Designing a nanobody against a DksA/TraR zinc finger protein

The target is a DksA/TraR C4-type zinc finger domain-containing protein from the Patescibacteria group, possibly one domain of it. Its site combines helical surface with neighboring strands and loops. Every structure and outcome here is computed, and none is measured.

Target: MNDYTKYKKALDTEFENLGKELSKLGIQNIEDPSSWDVKNPEMDIMGADENEVADRSEEIQIDSIILNELTVRYNNVVRALRKLKDGTYGMCEIDGKPIEEDRLQANPSARTCMEHVEQEQV

Starting nanobody: QVQLQESGGGLVQAGGSLRLSCAASGNDSILFPSGWYRQAPGKEREFVASIDYFGNTNYADSVKGRFTISRDNAKNTVYLQMNSLKPEDTAVYYCAVDDLLSSDEGGYTRYWGQGTQVTVSS

Numbering runs sequentially along each chain. Initially, the binder's CDR2 lies against target F15 and E16, while CDR3 reaches target L81, R82 and K85 and the loop from I30 to P33. Each mutant is made from, and compared with, the best so far, called the working design. All edits are to the binder.

The first mutant, F54L with L100V, is a poorer predicted binder. In CDR2, F54 rests on target F15, G19, W36 and Y74; in CDR3, L100 touches target P33 and hydrogen bonds through its backbone to target R82. The mutant cannot be placed reliably, perhaps because smaller side chains cover these patches less well.

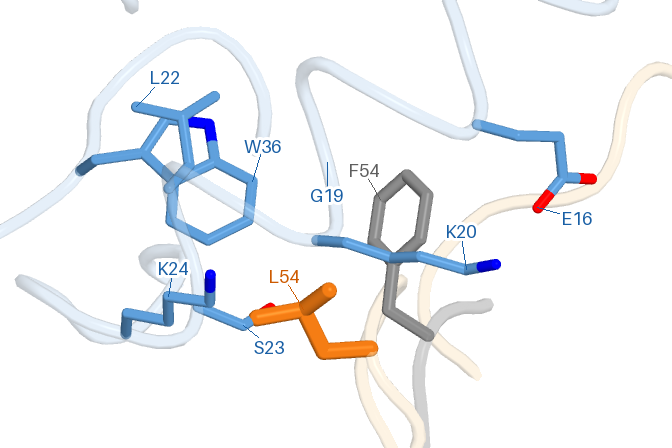
F54L overlaid on the earlier pose near target G19, S23 and W36, with the old side chain gray, the new orange and target residues blue. Only one of the repeated predictions is pictured each time, with dashes for its possible hydrogen bonds; a bond that most other predictions lack is treated as absent in the text.

With F32Y in CDR1 and G106N in CDR3, predicted affinity rises. Neither position touches the target steadily before or after, so contacts do not explain the gain. Both edits enter the working design.

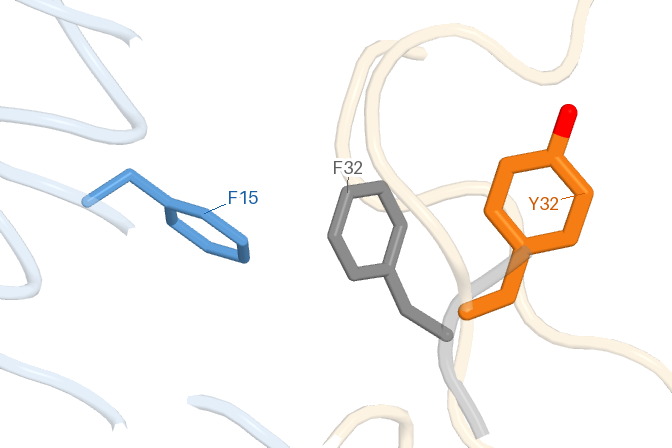
F32Y beside target F15.

Combining S34D, S103G and R110W greatly reduces predicted binding. The serines only graze the target, but R110 in CDR3 forms a salt bridge with target E31 and a hydrogen bond to the backbone of target I30. No dependable pose remains. Tryptophan cannot supply that positive charge, a plausible cause, though not an isolated one.

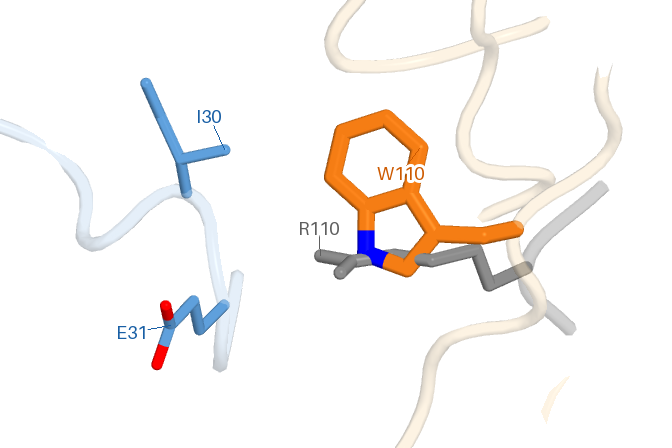
R110W with target I30 and E31.

The combination of S34G, S103D and G107D is computed to be unfavorable. Positions 34 and 103 lose their faint contacts, and binder S29 gains a hydrogen bond to target K85. Although target R82 is nearby, neither new CDR3 aspartate forms a salt bridge with it, so the added charge seems to go unused.

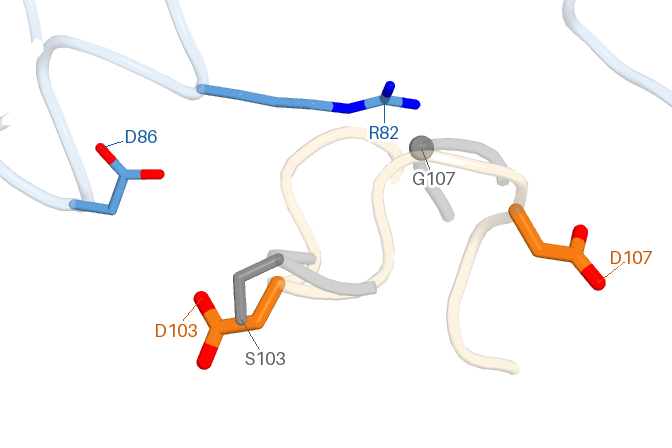
G107D and S103D near target R82 and D86.

Predicted affinity falls sharply with Y53F, F54P and S102G, and the pose becomes uncertain. Y53 had lain against target F15 and E16, hydrogen bonding to the latter, while the backbone of S102 bonded to target R82. Removing the tyrosine hydroxyl and exchanging the neighboring ring for a backbone-constraining proline may both undermine CDR2.

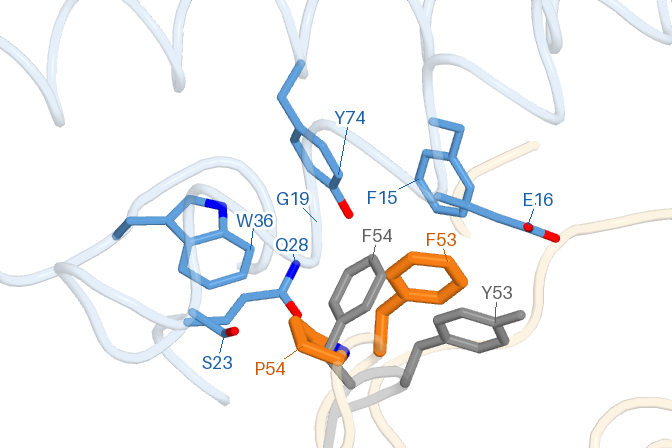
F54P and Y53F among target F15, E16, G19, W36 and Y74.

For P33L, D52T and S103G, predicted binding is improved. In CDR1, the new leucine meets target I30, whereas the proline met target P33. Position 52 leaves target Q28, and position 103 stops brushing the target. Binder Y32 now hydrogen bonds to the backbone of target I30 and touches target P33, and the backbone of binder D28 bonds to target K85. Better seating of CDR1 may outweigh the loss of contacts from binder Y37, S50 and N56. All three edits are carried forward.

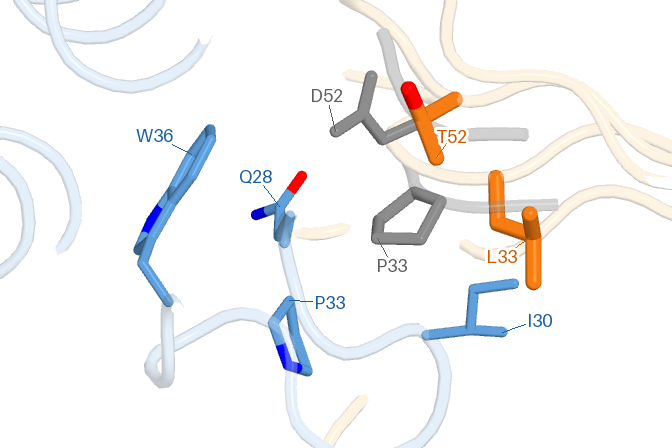
P33L and D52T near target Q28, I30 and P33.

The modelled interaction gets much weaker with D28E, T52V and F54P. D28 had held target K85, while T52 had no steady partner. The mutant has no trustworthy pose, and the recurrence of F54P casts suspicion on losing that ring.

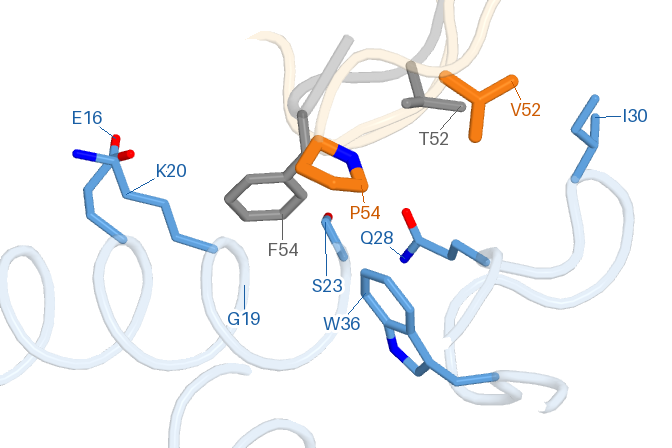
F54P and T52V overlaid on the earlier pose near target G19, S23, Q28 and W36.

Y32M with N56A gives a poorer predicted binder. Methionine lies against target F15 and Q28, giving up the tyrosine's hydrogen bond and its contact with target P33. Alanine loses only a glancing contact with target I27. New packing, including binder F54 against target E16, apparently fails to replace the tyrosine's hold on the loop.

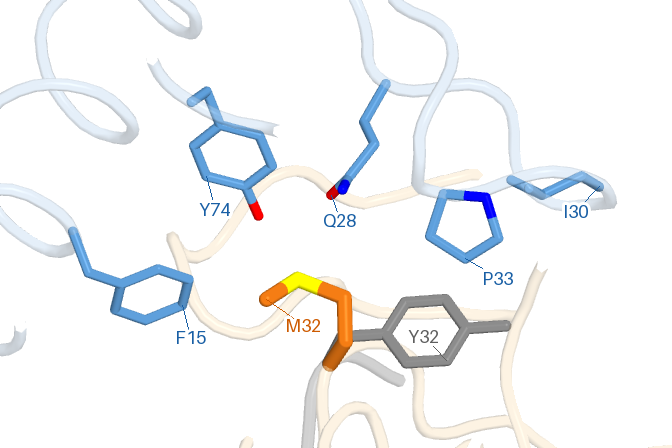
Y32M with target F15, Q28, I30 and P33.

When Y53R and N56R are made together, predicted affinity falls. R53 still touches target F15 and trades the hydrogen bond with target E16 for a salt bridge. R56 packs against target I27 and bonds to the backbone of target Q28. These attractive-looking contacts do not explain the decline, although a flexible arginine may suit F15 less well than a ring does.

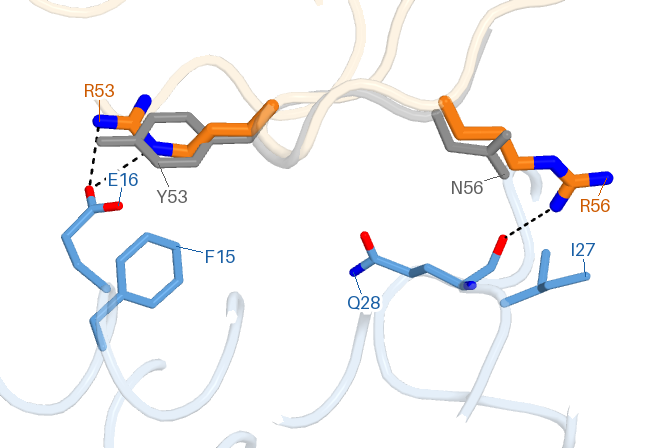
Y53R and N56R with target F15, E16, I27 and Q28.

D28L and S50D leave predicted binding essentially unchanged. Leucine preserves the packing and backbone hydrogen bond with target K85 and also reaches target K8, so position 28 appears not to need a negative charge. D50 merely grazes target I30, and the backbone of binder E105 gains a bond to target R82. Neither edit is kept.

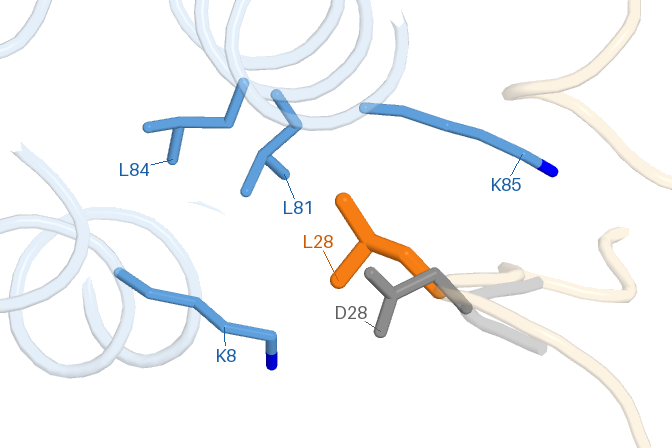
D28L near target K8, L81 and K85.

D28S with L101V is computed to be strongly unfavorable. Serine scarcely reaches target K85. In CDR3, L101 had nestled against target L81 and R82, but the shorter valine makes only a backbone hydrogen bond to R82. The binder shifts: its L100 leaves target F15 and P33 for R82, and its Y32 loses the hydrogen bond to the loop. Shortening these side chains may remove support for the whole pose.

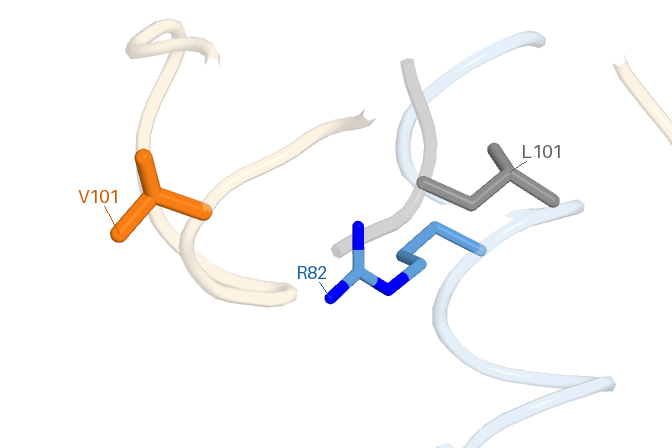
L101V beside target R82, with the old binder overlaid on the new pose.

Predicted binding is much reduced by I30Y, F54N and L101Y, which yield no reliable complex. Binder I30 and F54 had both touched target F15, and L101 had covered target L81. A small polar residue at 54 and bulkier rings at 30 and 101 could each spoil this hydrophobic fit.

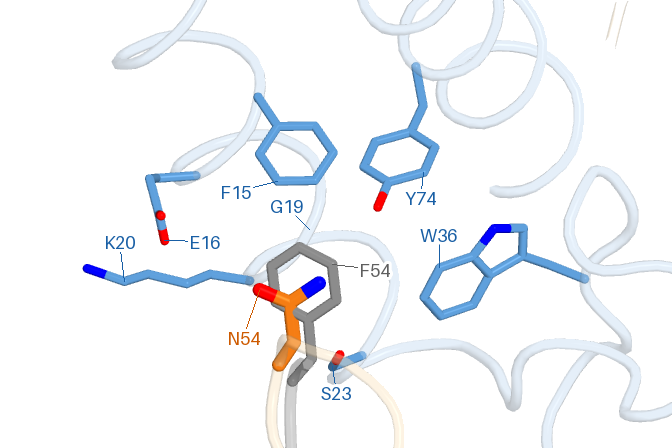
F54N among target F15, G19, W36 and Y74.

The modelled interaction gets weaker with N27S, S50P and N56D. Position 27 still only brushes target K85, while in CDR2 the proline gains packing on target I30 and the aspartate a hydrogen bond to target S23. The contacts offer no clear reason for the loss.

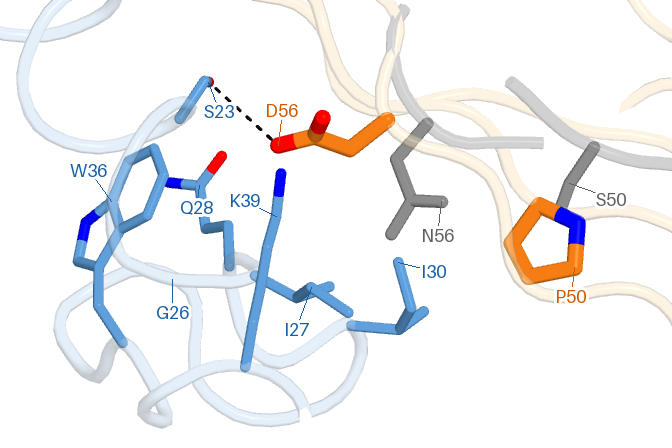
N56D and S50P near target S23, I27 and I30.

The mutant carrying L33F, N56R and D98H is a better predicted binder. F33 keeps the contact with target I30 using a broader side chain, and H98 in CDR3 lightly touches target I30 and E31. R56 packs against target I27, despite the like charge of target K39 nearby. Binder F54 leaves target W36 and Y74 and gains K20, while the backbones of binder G103 and E105 bond to target R82. N56R also appeared in a poorer mutant, so its own contribution is unclear. All three edits join the working design.

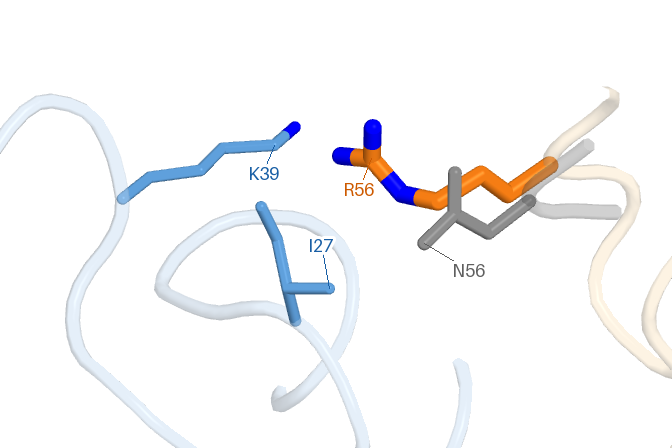
N56R with target I27 and K39.

With F33H, Y53F and G107S, predicted affinity falls steeply. H33 still meets target I30, but with a more polar ring. F53 retains its packing and loses the hydrogen bond to target E16. S107 barely reaches target E31, giving up the glycine's backbone bond to target R82. Binder R56 also leaves target I27. The lost hydrogen bonds may contribute, and new contacts from binder Y32 and F54 evidently do not compensate.

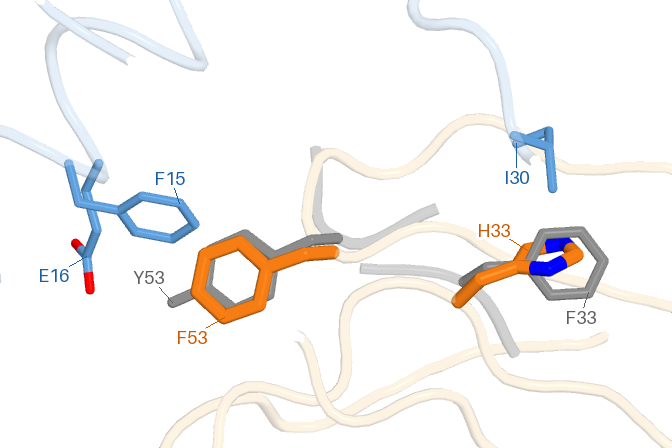
Y53F and F33H with target F15, E16 and I30.

L101S with G107R makes a far poorer predicted binder, whose placement is uncertain. Serine offers little hydrophobic surface to target L81, and arginine brings bulk and positive charge where glycine bonded to target R82. Either could unseat CDR3.

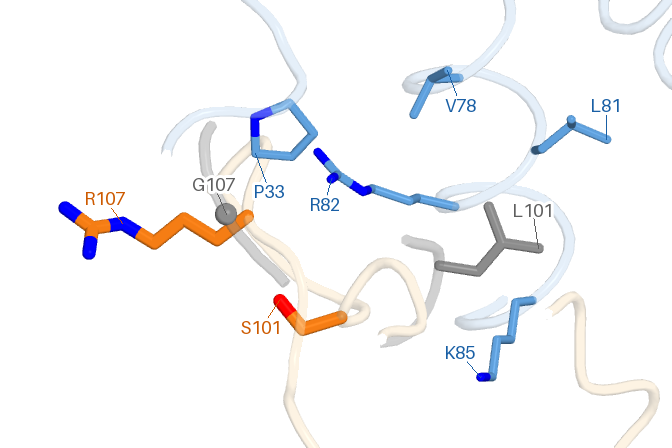
L101S and G107R overlaid on the earlier pose near target V78, L81 and R82.

The best design is therefore the one made by L33F, N56R and D98H. It differs from the start by F32Y, P33F, D52T, N56R, D98H, S103G and G106N, is a far better predicted binder, and has a confidently modelled interface.

Final nanobody: QVQLQESGGGLVQAGGSLRLSCAASGNDSILYFSGWYRQAPGKEREFVASITYFGRTNYADSVKGRFTISRDNAKNTVYLQMNSLKPEDTAVYYCAVHDLLSGDENGYTRYWGQGTQVTVSS

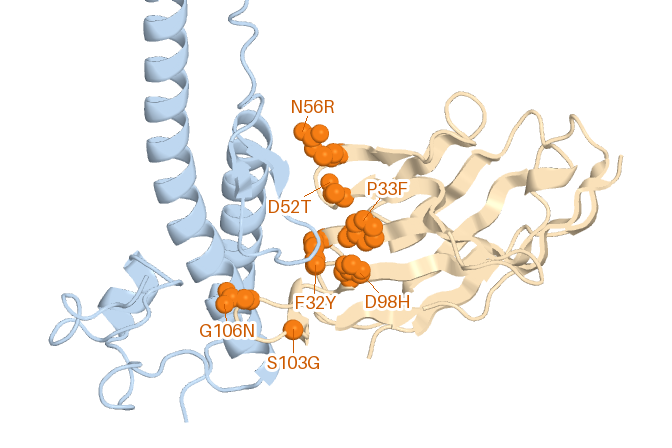
The final complex, with the target pale blue, the binder pale orange and side chains that differ from the start as orange spheres.

Because the edits came in groups, preferences at single positions remain inferences. The predictions favor hydrophobic cover for target F15, supplied by binder I30, Y53, F54 and L100, with Y53 also hydrogen bonding to target E16. They favor leucine at 101 against target L81, and, on the target loop around I30, tyrosine at 32 and a large nonpolar residue at 33. Acidic D99 and E105 pair with target K85 and R79, and basic R110 pairs with target E31 beside binder Y108. Target R82 is held by CDR3 backbone hydrogen bonds, including those from glycines 103 and 107.

The changes to avoid, by these predictions, are replacing Y53, F54, L101 or G107, since every mutant that does so fares worse, and probably removing the charge at 110. An added salt bridge or hydrogen bond does not by itself ensure better predicted binding.